# Editing a nanobody against a bacterial YdhG-like domain-containing protein

Target sequence: MSKLSEAEQVAAYIAALDHPLKPQVETLRTIIKSAGPLSERIKWNAPSYYYKEDFVTFNLHDKKAIRLIFHHPSIVAVKSDILEGDWKDRRIVYIKNAEEASSKKAELERIIKDWLQIVGG

Starting nanobody (both chains numbered sequentially): EVQLVESGGRLVRTGGSLRLSCAASGDLSNIYSVGWFRQAPGKEREVVAEIRWDGSYTWHADFVKGRFTISRDNAKNTVYLQMNSLKPEDTAVYYCAAEDFLLLEEGFQHWGQGTQVTVSS

Computed backbone of the complex, before any changes:
């Protein structure tokens, strides 16, 4: 049997995921993949997205909210009301339900596009 | 279950050099970054330098730029702090600490016991 690709590993992870917000994980995966040329893999035991360097990774430990961890240091140059925290090198977007996944979609896409401009030139 | 053990602290003269080591063991699968911190008597603990566990990014505090360099040996699970041009103000207990990706909001959750660096005139 051939090995699973990085993308197939993410698909398998999500298919087996036991999380109350699993439908929102699927929605956010679609949003992230559609916003630009990010690749996906499993890293830190969660779906993780990169363009040359790691950029955003799901934290699914909390059953009450999905945390999107934007952990590329240049994220601090991206301004957005949904990027929470004041760390020197990371920001977090919280998604608590279907309504937030929908309402934050456009801003998530903008965050990803803005970051890609910063690192891609 | 992550253990961090510092070594290498000793007495050195002003202008001298010293390399600290931080050996990591246990379950390292979620370790995101390692940092060096220091605390002088009567002062607050302060971050000196950080390195992503995969080596992708390093950061140094302004007060040590050009003098201290953080690095990692992948094969030995060991992080180093090379300290050059040491000053009496660098006298402190130096701590190695690690961030767990699951706890990034909470910062560094794994700490070593510290190693004393003393810089004499």
């Amino acid at each position: 049997m051939s090995k699973l690709s990085e993308a197939e590993q993410v698909a398998a992870y999500i298919a087996a995921l036991d999380h109350p917000l699993k439908p929102q994980v699927e929605t956010l995966r679609t949003i992230i993949k559609s916003a630009g040329p990010l690749s996906e893999r499993i890293k830190w035991n969660a779906p993780s997205y990169y363009y040359k360097e790691d950029f955003v990774t799901f934290n699914l430990h909390d059953k009450k909210a999905i945390r999107l961890i934007f952990h590329h240091p240049s994220i601090v140059a991206v301004k957005s009301d949904i990027l929470e925290g004041d760390w020197k090198d990371r920001r977090i977007v919280y998604i608590k339900n279907a309504e937030e996944a929908s309402s934050k979609k456009a801003e998530l896409e903008r965050i990803i596009k803005d970051w890609l401009q910063i690192v891609g030139g | 279950e992550v253990q961090l053990v510092e070594s290498g602290g000793r007495l050195v003269r002003t202008g001298g050099s010293l390399r600290l080591s931080c050996a990591a063991s246990g379950d390292l699968s979620n370790i995101y970054s390692v940092g060096w911190f220091r605390q002088a008597p009567g002062k607050e603990r302060e971050v000196v330098a950080e390195i992503r566990w995969d080596g992708s990014y390093t950061w140094h505090a302004d007060f040590v730029k050009g003098r201290f360099t953080i690095s990692r040996d992948n094969a030995k699970n060991t992080v180093y702090l090379q300290m050059n041009s040491l000053k009496p103000e660098d006298t402190a207990v130096y701590y190695c600490a690690a961030e767990d990706f699951l706890l990034l909001e909470e910062g560094f959750q794994h700490w070593g016991q510290g190693t004393q660096v003393t810089v004499s005139s």

All structures and outcomes here come from computation, not from measurement.

## Proline in place of Ile31

Q: How does proline fare at this CDR1 position of the binder?

A: It is expected to reduce affinity. Ile31 only grazes target Trp44, yet the candidate has no reliable modelled pose. Proline may distort the loop's backbone. The starting nanobody remains the working design.

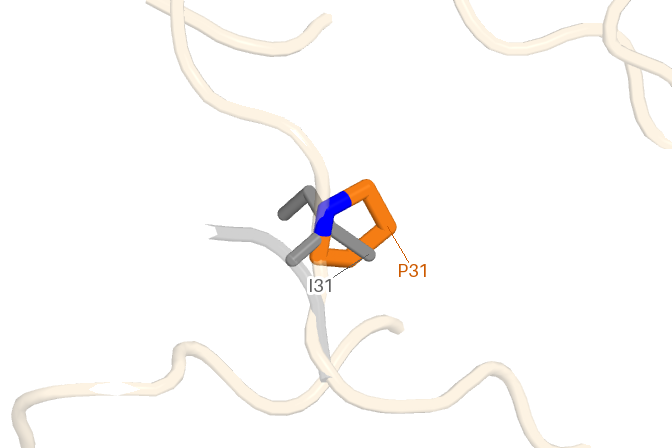
Proline (orange) in place of Ile31 (gray), overlaid on the earlier pose, with no target residue (otherwise blue) close enough to draw. These views use one predicted model apiece and draw its polar contacts as dashes; some don't hold up in repeat predictions, and the text doesn't count them.

## Leucine in place of Phe101

Q: What does leucine do here in CDR3?

A: Predicted affinity falls sharply, and the edit is dropped. Phe101 nestles against target Trp44, Thr57, Ile69 and His71, whereas the candidate cannot be placed confidently. This patch probably needs a broad aromatic ring.

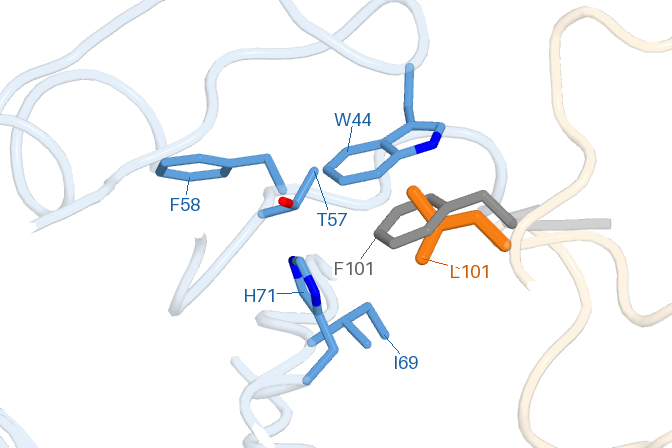
Leucine in place of Phe101, with target Trp44, Thr57, Phe58, Ile69 and His71.

## Methionine in place of Asn30, phenylalanine in place of Leu103

Q: What comes of pairing these CDR1 and CDR3 edits?

A: Together they are expected to enhance affinity, and both enter the working design. Position 30 trades a hydrogen bond to target Asn45 for packing against target Trp44. Phe103 meets target His61, where leucine had no lasting contact. Added nonpolar contact may help, but neither edit can be credited alone.

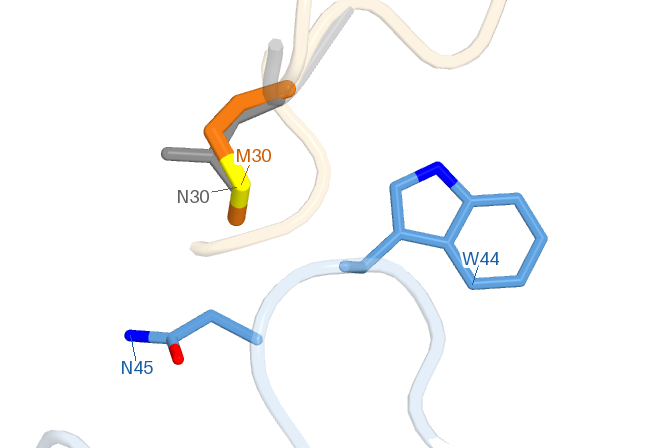
Methionine in place of Asn30, with target Trp44 and Asn45.

## Glutamate in place of Arg52

Q: What follows from reversing this CDR2 charge?

A: The edit is expected to reduce affinity greatly, so arginine stays. Arg52 hydrogen-bonds to the backbone of target His71 and forms a salt bridge with target Asp89. Glutamate yields no dependable pose, plausibly because it can supply neither interaction and would repel Asp89.

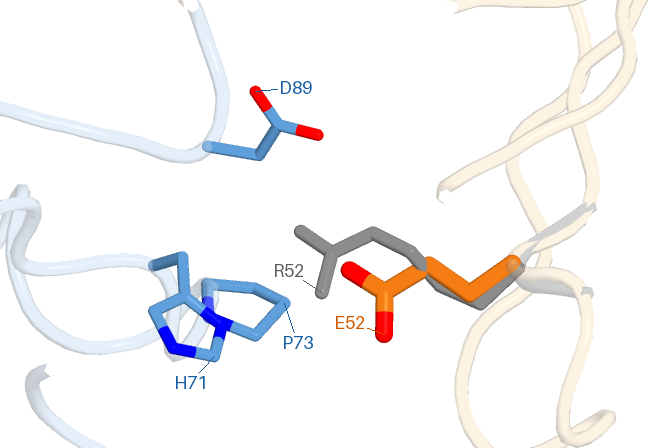
Glutamate in place of Arg52, overlaid on the earlier pose, with target His71, Pro73 and Asp89.

## Aspartate in place of Glu99

Q: How does a shorter acid fare in CDR3?

A: Affinity is expected to fall, and Glu99 is retained. Both acids form a salt bridge with target Arg90, so the contacts do not explain the difference.

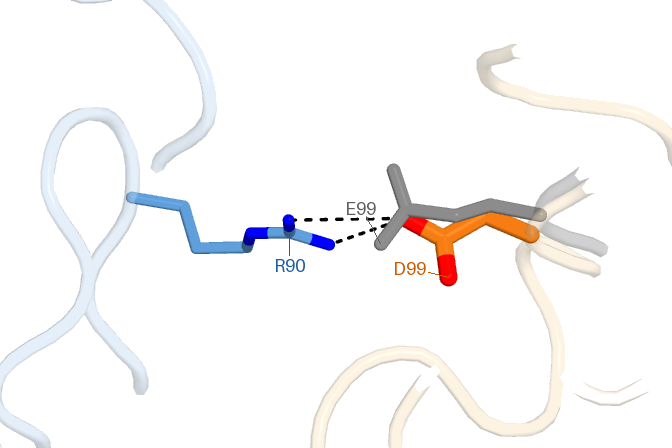
Aspartate in place of Glu99, with target Arg90.

## Arginine in place of Ser56

Q: What happens with a long, basic side chain here in CDR2?

A: It is expected to enhance affinity and joins the working design. Serine had no consistent partner, while arginine lies against target Glu53, whose opposite charge may suit it. Binder Arg52 also gains a hydrogen bond to the backbone of target Asp89, and binder Glu50 no longer sits near that like charge.

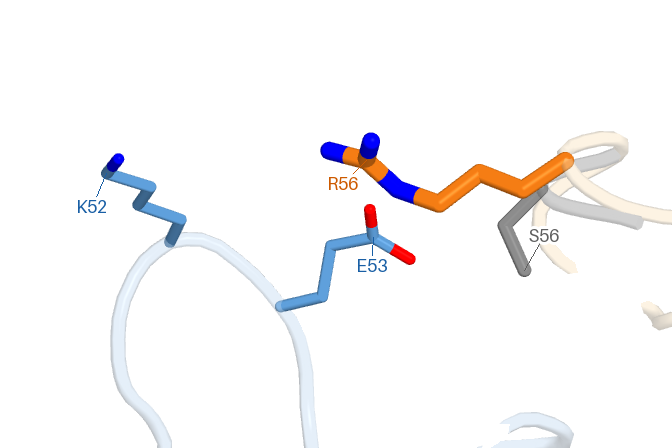
Arginine in place of Ser56, with target Lys52 and Glu53.

## Methionine in place of Ile31, phenylalanine in place of Arg52

Q: How do these CDR1 and CDR2 edits fare together?

A: The pair is expected to reduce affinity substantially, and neither is kept. Met31 makes a backbone hydrogen bond to target Trp44, which isoleucine only brushed. Phe52 rests on target Pro73 but lacks arginine's bonds to target His71 and Asp89. Binder Glu50 again approaches Asp89, and binder Phe103 leaves target His61. Losing arginine is a likely cause, though this candidate does not isolate it.

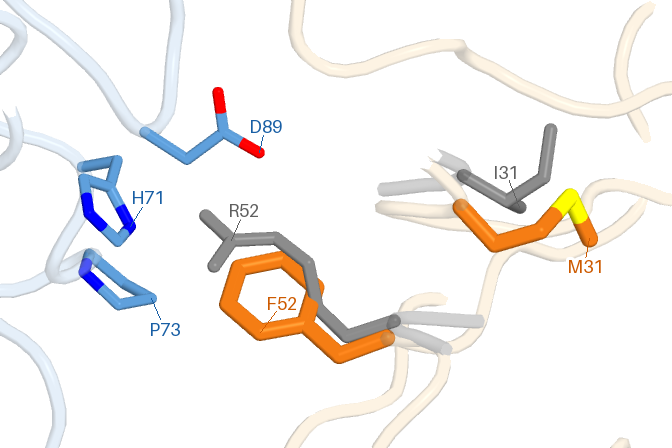
Phenylalanine in place of Arg52 and methionine in place of Ile31, with target His71, Pro73 and Asp89.

## Phenylalanine in place of Leu104

Q: What does an aromatic ring do at this CDR3 position?

A: Predicted affinity is essentially unchanged, so leucine stays. Leu104 lies against target Arg90 and bonds to it through its own backbone. Phenylalanine loses that hydrogen bond but spreads across target Ile69, Trp87, Arg90 and Ile92. With other contacts also shifting, gains and losses may cancel.

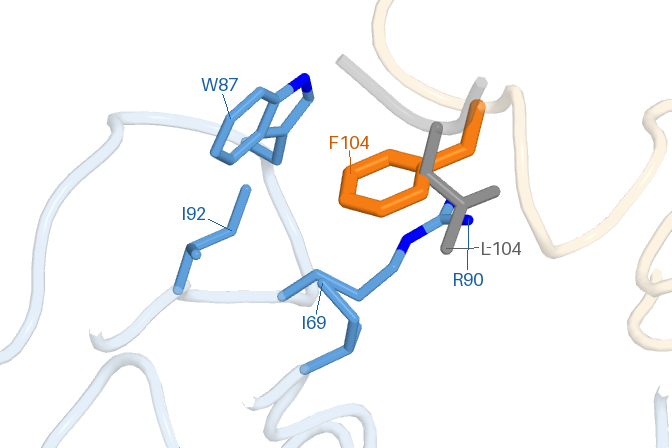
Phenylalanine in place of Leu104, with target Ile69, Trp87, Arg90 and Ile92.

## Phenylalanine in place of Tyr32

Q: What is the effect of removing this CDR1 hydroxyl?

A: The edit is expected to enhance affinity, and the working design adopts it. Both rings press against target Trp44 and His71, but tyrosine's hydrogen bonds to His71 disappear. Perhaps they do not repay the cost of taking the hydroxyl out of water.

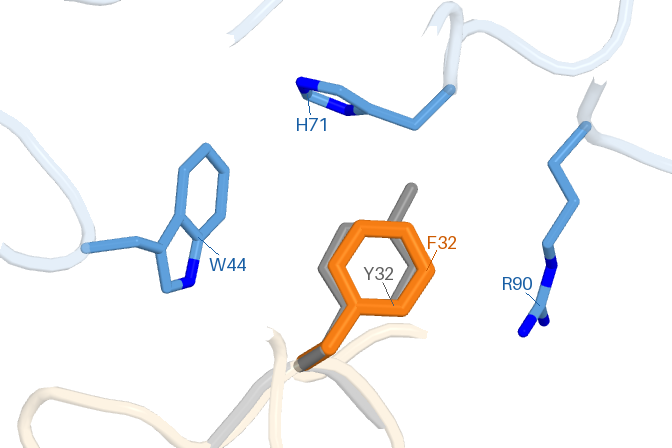
Phenylalanine in place of Tyr32, with target Trp44, His71 and Arg90.

## Aspartate in place of Glu105

Q: What does shortening this CDR3 acid do?

A: Little change in affinity is expected, and Glu105 remains. Aspartate keeps the salt bridge to target Arg67 and contact with target Trp87. It gives up packing against target Arg67 and Ile92 and a hydrogen bond to target Tyr94, suggesting that these matter less.

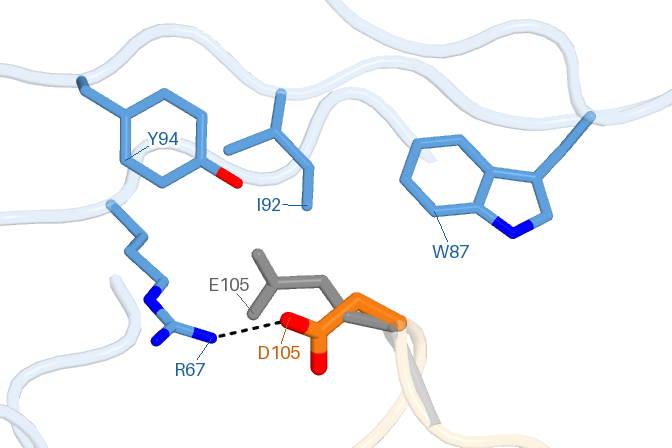
Aspartate in place of Glu105, with target Arg67, Trp87, Ile92 and Tyr94.

## Asparagine in place of Arg52

Q: How does a neutral amide fare here in CDR2?

A: A large reduction in affinity is predicted, and the candidate is set aside. Arginine engages target His71, Pro73 and Asp89, while asparagine finds no stable partner. The binder shifts, separating its Phe32 from target Trp44 and its Arg56 and Tyr57 from target Glu53. Arg52 therefore appears to anchor the pose.

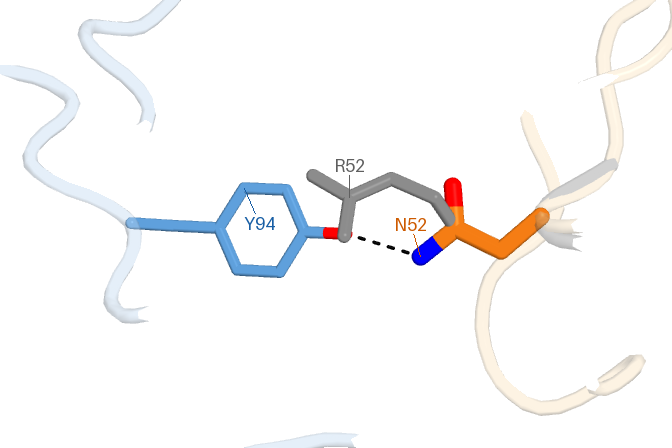
Asparagine in place of Arg52, with the old binder overlaid on the new pose and target Tyr94 drawn.

## Valine in place of Arg52

Q: What about a small, nonpolar side chain at this position?

A: Valine is expected to reduce affinity steeply and is discarded. No trustworthy pose emerges, probably because valine lacks the reach, charge and hydrogen-bond donors that arginine offers target His71 and Asp89.

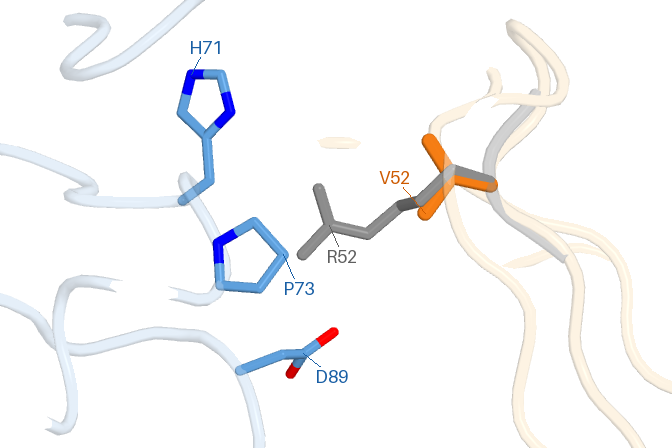
Valine in place of Arg52, overlaid on the earlier pose, with target His71, Pro73 and Asp89.

## Valine in place of Leu104

Q: What happens when this CDR3 side chain shrinks?

A: Expected affinity holds about level, leaving the working design unchanged. Valine preserves the packing and backbone hydrogen bond with target Arg90 and also touches target Ile69. Binder Arg52 nears the like-charged Arg90, and binder Phe103 loses target His61. Position 104 seems tolerant of different nonpolar sizes.

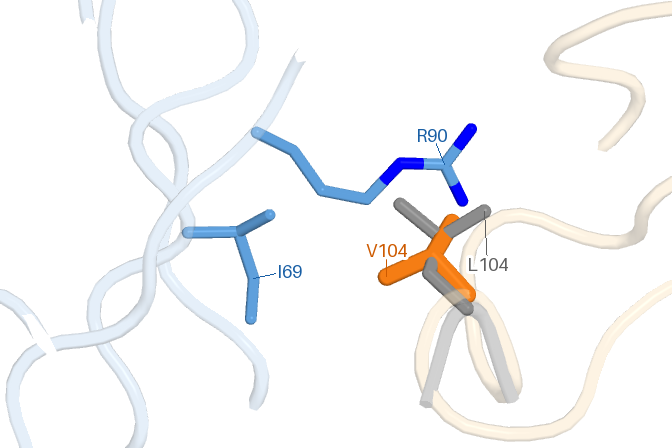
Valine in place of Leu104, with target Ile69 and Arg90.

## Tyrosine in place of Ile31

Q: How does an aromatic residue fare here in CDR1?

A: It is expected to reduce affinity severely, so isoleucine stays. In the working design, Ile31's backbone now hydrogen-bonds to target Trp44, whereas tyrosine makes no persistent contact. Binder Met30 and Phe103 lose their packing, while binder Trp53 settles against target Trp44 and Asp54. The bulky ring may rearrange the loops.

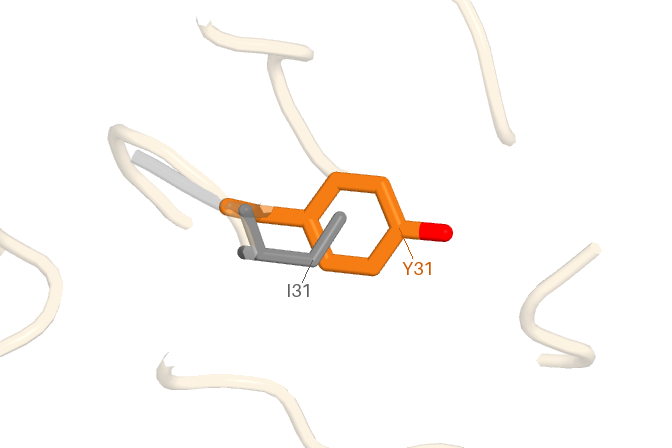
Tyrosine in place of Ile31, with no target residue close enough to draw.

## Threonine in place of Arg52

Q: What does a hydroxyl-bearing residue do at this CDR2 position?

A: Predicted affinity drops steeply, and Arg52 is kept. The candidate has no convincing pose. Short, uncharged threonine presumably cannot reproduce arginine's bonds to target His71 and Asp89.

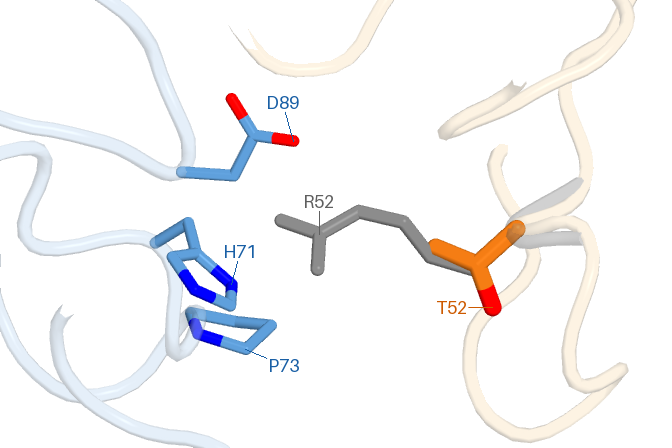
Threonine in place of Arg52, overlaid on the earlier pose, with target His71, Pro73 and Asp89.

## Leucine in place of Met30

Q: How does a branched side chain compare here in CDR1?

A: Comparable affinity is expected, so methionine remains. Both residues lean on target Trp44, and leucine also touches target Asn45. Either nonpolar shape seems adequate.

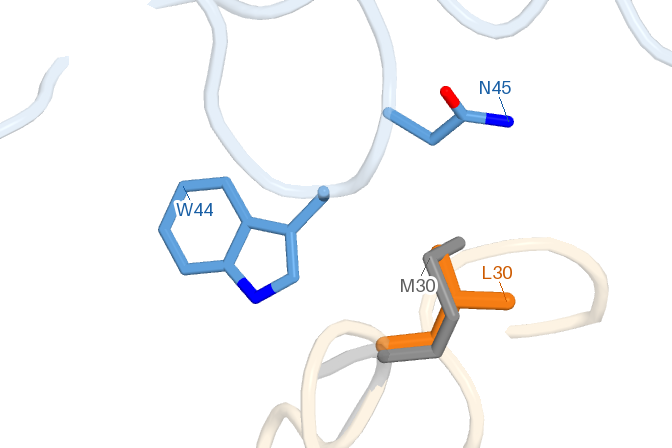
Leucine in place of Met30, with target Trp44 and Asn45.

## Leucine in place of Ser29

Q: What does leucine do one position earlier in CDR1?

A: It is expected to leave affinity much the same and is not adopted. Both residues merely skim target Trp44. Binder Phe103 loses contact with target His61 at no evident cost.

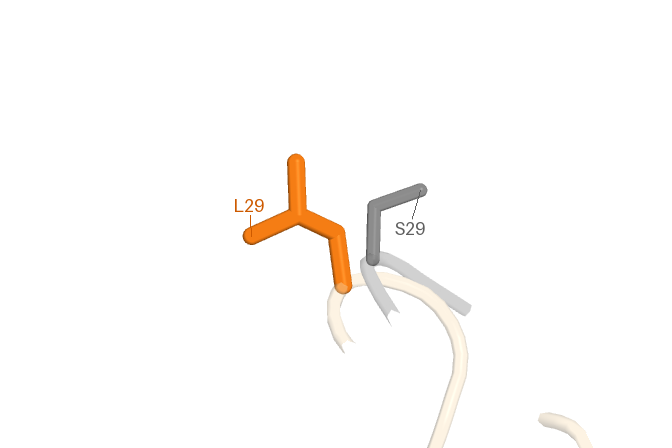
Leucine in place of Ser29, with no target residue close enough to draw.

## The final design

The best design has methionine in place of Asn30, phenylalanine in place of Tyr32, arginine in place of Ser56 and phenylalanine in place of Leu103. Its interface is modelled confidently, and the edits together are expected to enhance affinity greatly over the start.

Final sequence: EVQLVESGGRLVRTGGSLRLSCAASGDLSMIFSVGWFRQAPGKEREVVAEIRWDGRYTWHADFVKGRFTISRDNAKNTVYLQMNSLKPEDTAVYYCAAEDFLFLEEGFQHWGQGTQVTVSS

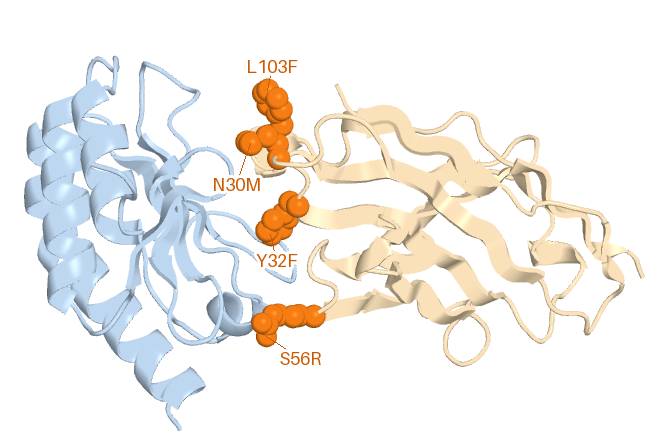
The final complex, with the target pale blue, the binder pale orange and side chains that differ from the start as orange spheres.

## What this target wants

The predictions most strongly favor binder Arg52, reaching target Asp89 and the backbone of target His71, and binder Phe101, covering the patch around target Trp44 and Ile69. In CDR1, they favor methionine or leucine at 30, isoleucine at 31 and phenylalanine at 32, all beside target Trp44.

They also favor complementary charges: binder Arg56 by target Glu53, binder Glu99 by target Arg90, and either acid at 105 by target Arg67. Binder position 104 accepts several nonpolar side chains, and Phe103's contact with target His61 appears dispensable.

The binder edits to avoid, on these predictions, are replacing Arg52, shrinking Phe101, shortening Glu99 and putting proline or tyrosine at 31.